Changing a minibinder against a DUF2442 protein

The target is a DUF2442 domain-containing protein from Methylobacteriaceae, or possibly one domain of it.

Target sequence: MSIFDQYQTEREFDVEIEGIRYVGNVEVTYDIVPGEDVSGRPRPRFEFFPFGNVVVEWIDDDEGPGLLLDDDPTAVALLDVLDTPAERYEIEVQHRFPAEEGDA

Starting 66-residue minibinder: QDIYYYKIDMKEEIVATLLSSDDDAERYLYIVTKTMTRIVIDKNGNTTITTNTRTTTGTRRRRKKQ

Co-folded model of the target and the binder:
Amino acid sequence: MSIFDQYQTEREFDVEIEGIRYVGNVEVTYDIVPGEDVSGRPRPRFEFFPFGNVVVEWIDDDEGPGLLLDDDPTAVALLDVLDTPAERYEIEVQHRFPAEEGDA
Amino acid sequence: QDIYYYKIDMKEEIVATLLSSDDDAERYLYIVTKTMTRIVIDKNGNTTITTNTRTTTGTRRRRKKQ
């Protein structure tokens, strides 16, 4: 009985970990399933898959290695700072309240 | 509680193809296919299984050892 849409997007990053700057992007995948708030109004639930498929374009001023497998230590470190509840919440808010959510 | 059981499984398939090789490095095209499955059983026993399959392509540069 679940009806859902799946969304896949890329989030650019420019972060510093222990003095080293990483620039690239990460893939974010989530489902939106039907739901209601306590007032019975429609409120879709966001269900995220783990972030992954990190691409490192630059490390400091040097060319990065490109696509990292998820078990690469650099990818693990990046995902630890990128895939957070705060980041997921920001994605939910931007999706839920795009100012013109259908004008309906 | 509305949820009794929650699990995410992930399976990964990787295909790598050599694009170029010189004295310093090899460059590969990686095709990474991930299949992620979420299983949710609510308190009423309703089971929802959601699967996402995504394919990502990218290049990887690997330095050669001396």
């Amino acid at each position: 009985m679940s009806i859902f849409d799946q969304y896949q997007t890329e989030r650019e990053f420019d972060v510093e970990i222990e003095g080293i700057r990483y620039v690239g992007n990460v893939e974010v995948t989530y489902d939106i399933v039907p739901g209601e708030d306590v007032s019975g109004r429609p409120r879709p639930r966001f269900e995220f898959f783990p972030f992954g498929n990190v691409v490192v374009e630059w490390i400091d001023d040097d060319e990065g290695p490109g696509l990292l497998l998820d078990d690469d230590p650099t990818a693990v470190a990046l995902l630890d700072v990128l895939d957070t509840p705060a980041e997921r919440y920001e994605i939910e808010v931007q999706h839920r309240f795009p100012a013109e959510e259908g004008d309906a | 509680q509305d949820i009794y059981y929650y699990k995410i499984d992930m399976k990964e398939e990787i295909v790598a193809t050599l694009l170029s090789s010189d004295d310093d490095a090899e460059r590969y095209l990686y095709i990474v296919t991930k299949t992620m499955t979420r299983i949710v059983i609510d308190k009423n026993g309703n089971t929802t299984i959601t699967t996402n399959t995504r394919t990502t392509t990218g290049t990887r540069r690997r330095r050669k050892k001396q």

The target's site spans strands carrying Q6, E27, T29, D31 and E47, and loops carrying F49, N53 and residues E63 to D72. The binder faces it with three strands. Every structure here is computed, and every verdict on binding comes from a prediction rather than a measurement.

Does changing binder I to K at position 8, Y to F at 30 and M to Y at 36 sacrifice binding strength?

Prediction: No, strength improves greatly. On the first strand, I8 hardly reaches the target, whereas K8 forms a salt bridge with target E47 and lies against target F49. On the second, Y36 keeps methionine's contact with target F49, adds target Q6 and hydrogen-bonds to target T29. F30 still meets target L69. The new polar contacts plausibly help, though no change is isolated. All three carry forward.

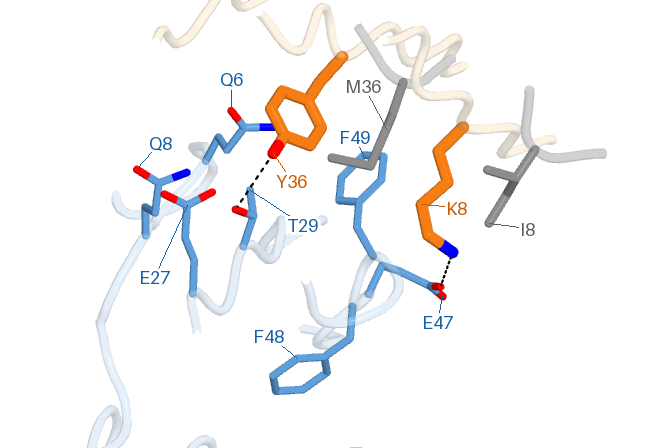
M to Y at 36 and I to K at 8 near target T29, E47 and F49, with old side chains gray, new ones orange and target residues blue. Here and below, any dashes link polar atoms that lie close in one sampled model; the discussion ignores those that don't recur across predictions.

Is the variant with K to Y at position 8, D to Y at 9 and Y to Q at 36 predicted to strengthen or weaken binding?

Prediction: It weakens binding sharply. No reliable pose emerges, but losing K8's charge and Y36's ring, both beside target F49, is a likely cause. The changes are dropped.

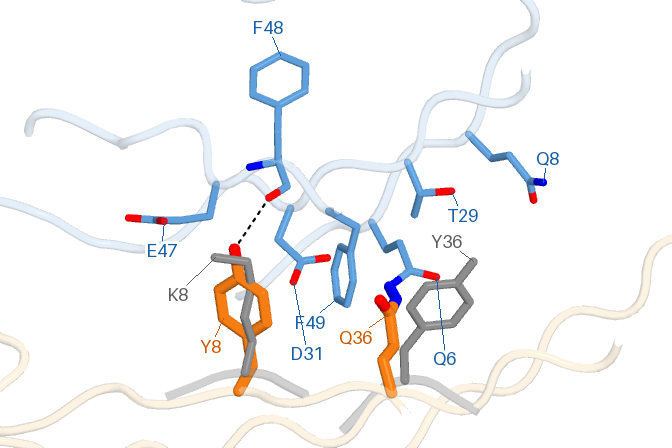
Y to Q at 36 and K to Y at 8 near target T29, E47 and F49.

If you tried D to N at position 2, F to L at 30 and N to T at 52, what would you anticipate for binding?

Prediction: An improvement. Binder loop residue D2 sits beside target E36, a like charge; neutral N2 hydrogen-bonds to it, probably relieving repulsion. L30 reaches target L67 as well as L69, and T52 stays against target Q6. This becomes the best design so far.

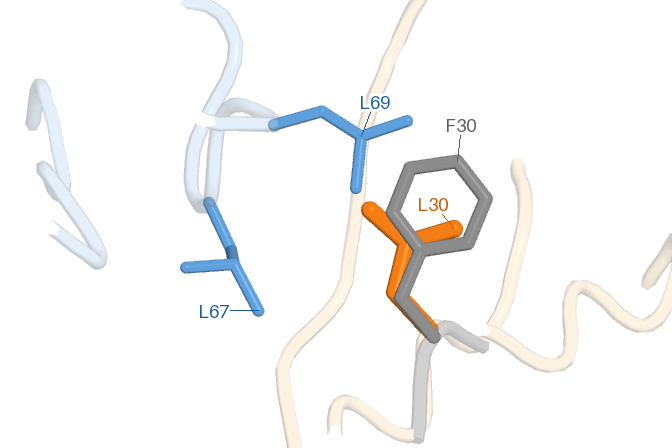
F to L at 30 near target L67 and L69.

Does D to F at position 9, with L to F at 30 and Y to T at 36, give a stronger or weaker binder than the best design so far?

Prediction: A much weaker one, so it is discarded. Its placement is uncertain. Threonine is probably too short to span target Q6, T29 and F49 as Y36 does, although the ring at position 9 may also hurt.

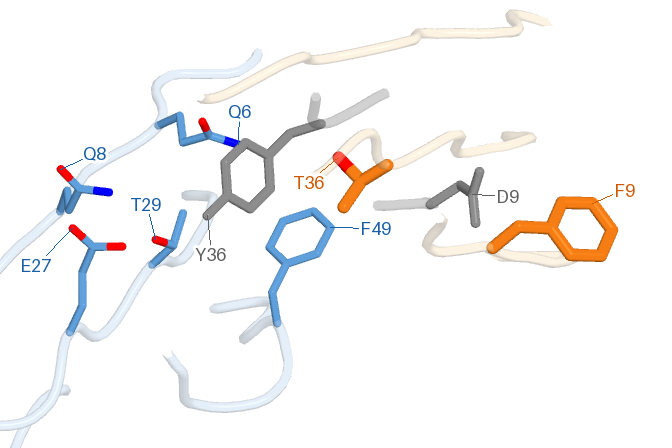
Y to T at 36 and D to F at 9 near target Q6, T29 and F49.

How do L to F at position 30, T to N at 52 and R to H at 60 affect complex formation?

Prediction: Complex formation is favoured. The two reversions keep their contacts. On the third strand, R60 touches target L68 and pairs with target D72; H60 instead hydrogen-bonds to the backbone of target L67, which may suit this loop better. All three changes carry forward.

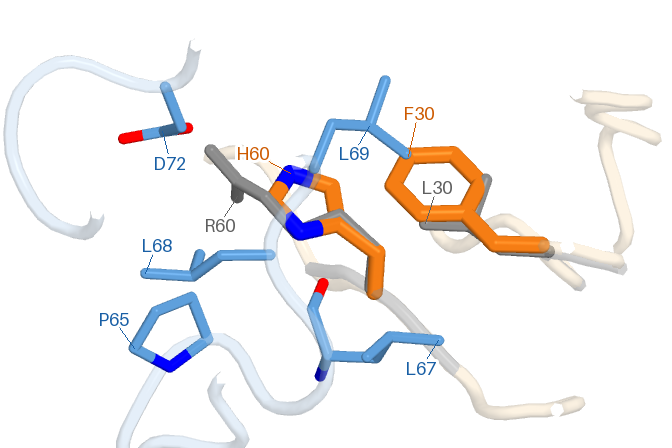
R to H at 60 and L to F at 30 near target L67, L68, L69 and D72.

With E to T at position 12, G to N at 58 and R to K at 61, is the binder better, worse or equivalent?

Prediction: Worse. T12 removes a like charge near target D70, and N58 rests against target L67. K61 trades arginine's hydrogen bond to the backbone of target E63 for a salt bridge. These seemingly reasonable contacts do not explain the decline. The variant is set aside.

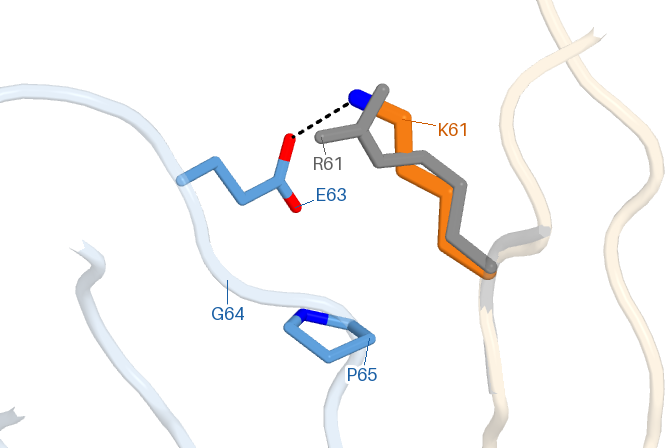
R to K at 61 near target E63, G64 and P65.

Does changing E to R at position 12, F to M at 30 and R to A at 61 sacrifice binding strength?

Prediction: Yes, a great deal. R12 pairs with target D70, but binder K34 switches from that residue to target E27. M30 keeps the leucine contacts, while A61 loses the bond to target E63. That loss or the rearranged charges may be responsible. Nothing is kept.

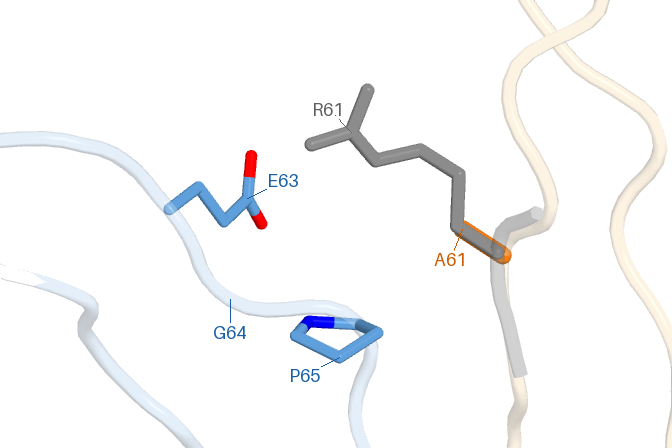
R to A at 61 near target E63, G64 and P65.

Should Y to D at position 6, E to Q at 12 and H to Q at 60 strengthen or weaken binding?

Prediction: They weaken it. Y6 hydrogen-bonds to target D31 and covers target V33 and E47; D6 offers only a salt bridge to target R45, probably a poor exchange. Q12 grazes target D70, and Q60 preserves the bond to target L67. The best design so far stands.

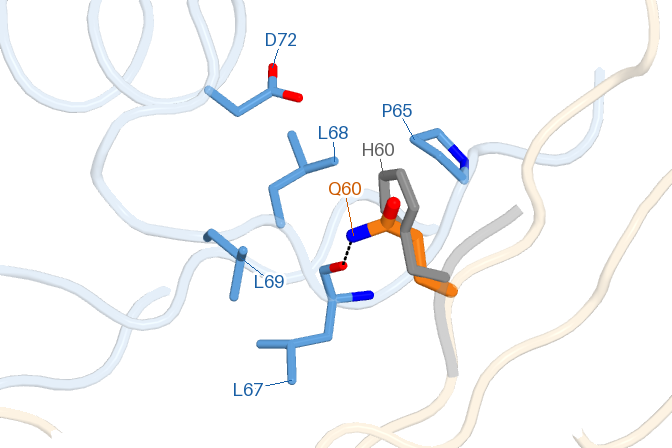
H to Q at 60 near target P65, L67 and L68.

What would you anticipate from V to Q at position 32, R to E at 38 and R to V at 61?

Prediction: A steep decline in binding, with no dependable pose. R38 pairs with target D31 and lies against target D5, so glutamate there is likely repelled. V61 also cannot supply arginine's side-chain hydrogen bond. The changes are discarded.

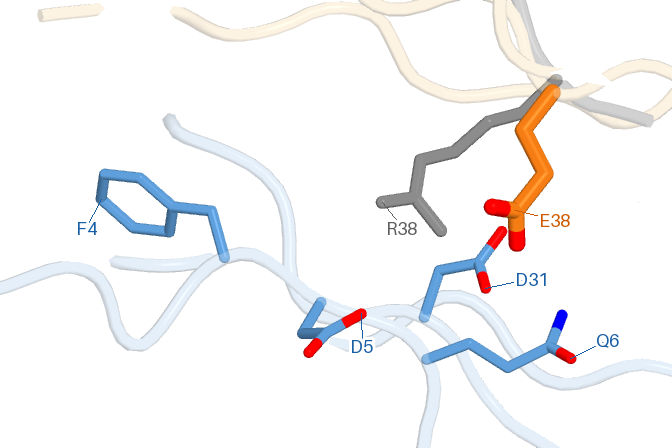
R to E at 38 near target D5 and D31, with the variant laid onto the earlier design's pose.

Which describes the variant with V to T at position 32, R to K at 38 and R to L at 61: stronger or weaker?

Prediction: A weaker binder, which is not kept. T32 gains a hydrogen bond to target N53, and L61 leans on target E63 and P65. K38 stays positive but only brushes target D5 and D31, suggesting that charge alone cannot replace arginine's broad, hydrogen-bonding tip.

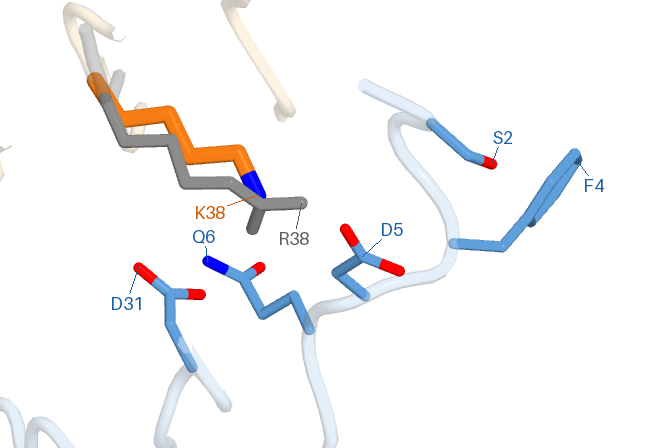
R to K at 38 near target D5 and D31.

What do R to H at position 38, N to D at 52 and R to H at 54 do to complex formation?

Prediction: It is disfavoured. H38 replaces the salt bridge to target D31 with a hydrogen bond. Positions 52 and 54 both let go of target Q6, although H54 bonds to target Q8. Either loss could matter, and the variant is dropped.

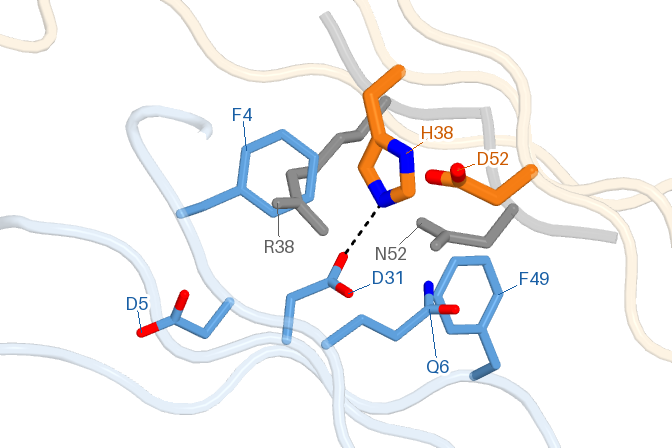
R to H at 38 and N to D at 52 near target F4, Q6 and D31.

Do R to E at position 38, H to D at 60 and R to Y at 61 make a better, worse or equivalent binder?

Prediction: A far worse one, which is rejected. No trustworthy pose is found. Removing two arginines and adding two acids probably sets the binder against this acidic surface, particularly at target D31.

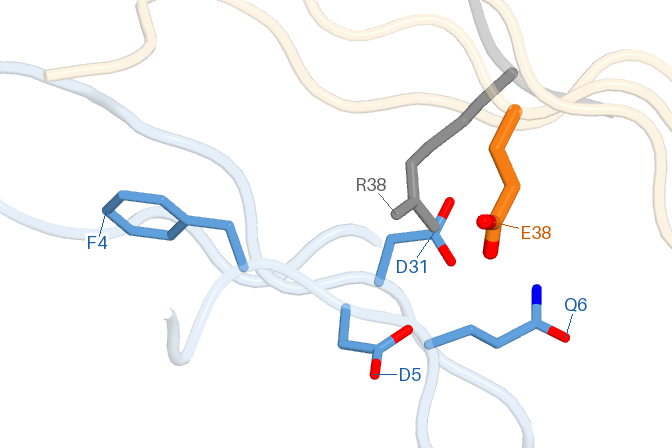
R to E at 38 near target D5 and D31, with the variant superimposed on the earlier design's pose.

Is binding strength sacrificed by M to Y at position 10, R to F at 38 and T to Y at 56?

Prediction: Yes, it is. Y10 keeps contact with target F49. F38 spreads over target D5, Q6, D31 and V33 without a salt bridge, and Y56 touches target E27 and N53 without threonine's hydrogen bonds. Extra packing seemingly fails to repay the polar losses. None carries forward.

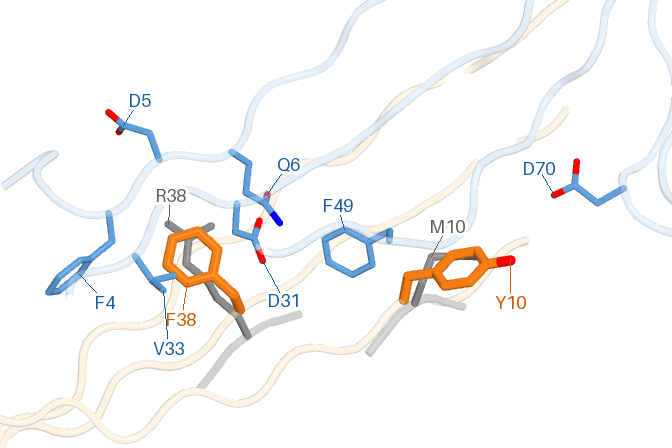
R to F at 38 and M to Y at 10 near target D5, D31, V33 and F49.

Are M to G at position 10, R to H at 27 and N to L at 52 expected to strengthen or weaken binding?

Prediction: They weaken it and are dropped. G10 has no side chain to reach target F49, L52 turns from target Q6 to F49, and position 27 has no lasting contact either way. The binder shifts, and its Y6 leaves target V33, so the cost may be spread across the interface.

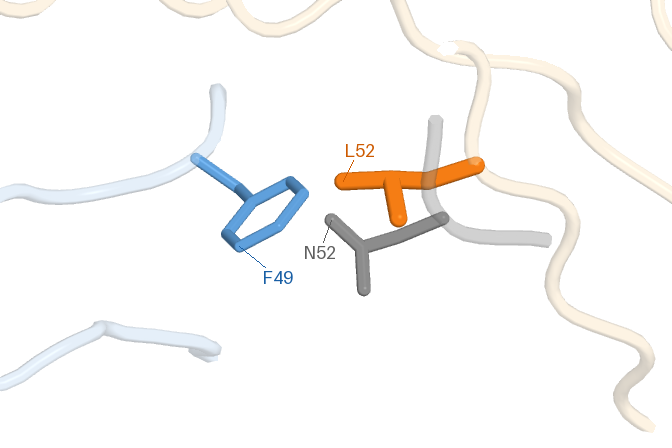
N to L at 52 near target F49, with the old binder laid onto the new pose.

If you tried Q to K at position 1, N to Y at 2 and V to H at 32, how would binding respond?

Prediction: With a decline. K1's backbone bonds to target E36, Y2 lies against target P34 and E36, and H32 bonds to target N53. Binder K8 and R38 lose some packing, but the contacts give no clear explanation. The variant is set aside.

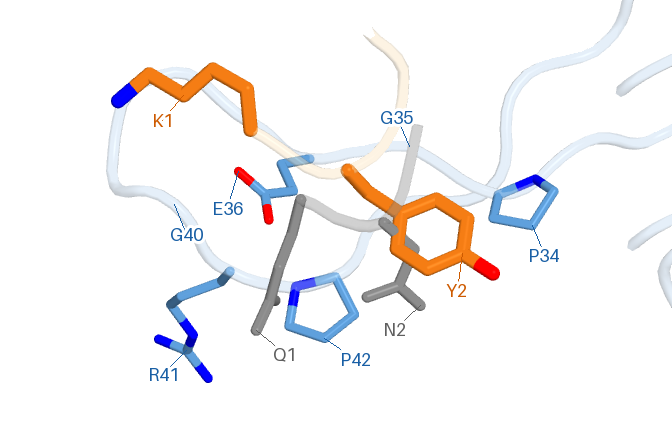
N to Y at 2 and Q to K at 1 near target P34 and E36.

With Y to F at position 6, V to L at 32 and T to V at 56, is the binder stronger or weaker than the best design so far?

Prediction: Weaker. L32 reaches target L67, while F6 and V56 keep their packing but lack hydroxyls. The lost hydrogen bonds, from position 6 to target D31 and from 56 to target E27 and N53, plausibly account for the drop. These changes are not kept.

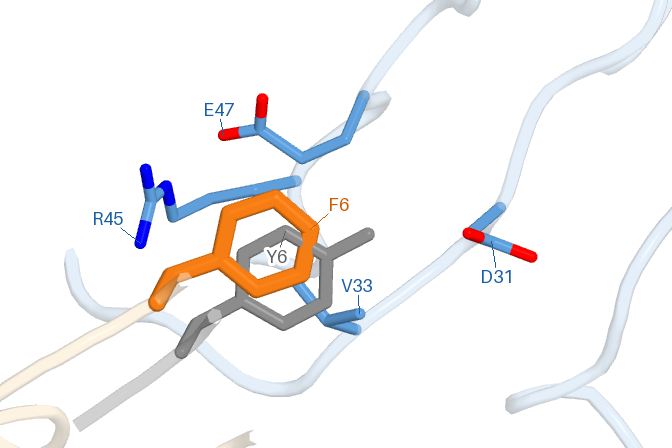
Y to F at 6 near target D31, V33 and E47.

The best design overall is the fifth variant, predicted to bind far better than the start through a confidently modelled interface. It carries D to N at position 2, I to K at 8, M to Y at 36 and R to H at 60.

Final sequence: QNIYYYKKDMKEEIVATLLSSDDDAERYLFIVTKTYTRIVIDKNGNTTITTNTRTTTGTHRRRKKQ

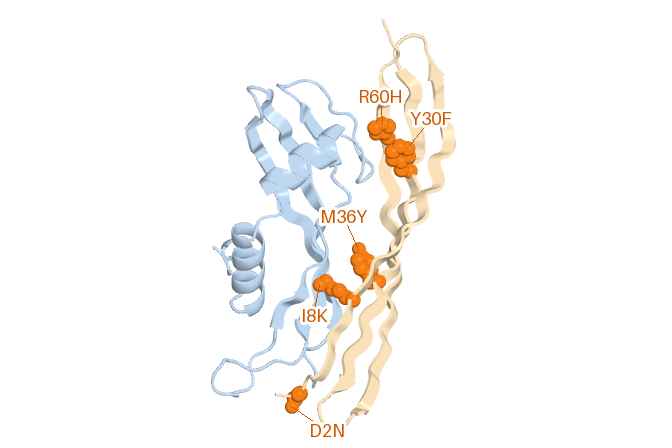
The final complex, with the target pale blue, the binder pale orange and side chains that differ from the start as orange spheres.

The predictions favour positive side chains matched to particular acids: binder K8 with target E47, K34 with target D70, and R38 with target D31. They favour hydroxyl-bearing Y6, Y36 and T56, which both pack and hydrogen-bond, and nonpolar cover from M10 on target F49 and from I14 and F30 on target L69. Binder T59, H60 and R61 hold the target loop's backbone, and neutral N2 avoids a like charge near target E36.

Because changes come in groups, each preference is an inference. The predictions argue against replacing R38, especially with an acid, shrinking Y36, replacing R61, or trading hydrogen bonds for bulk.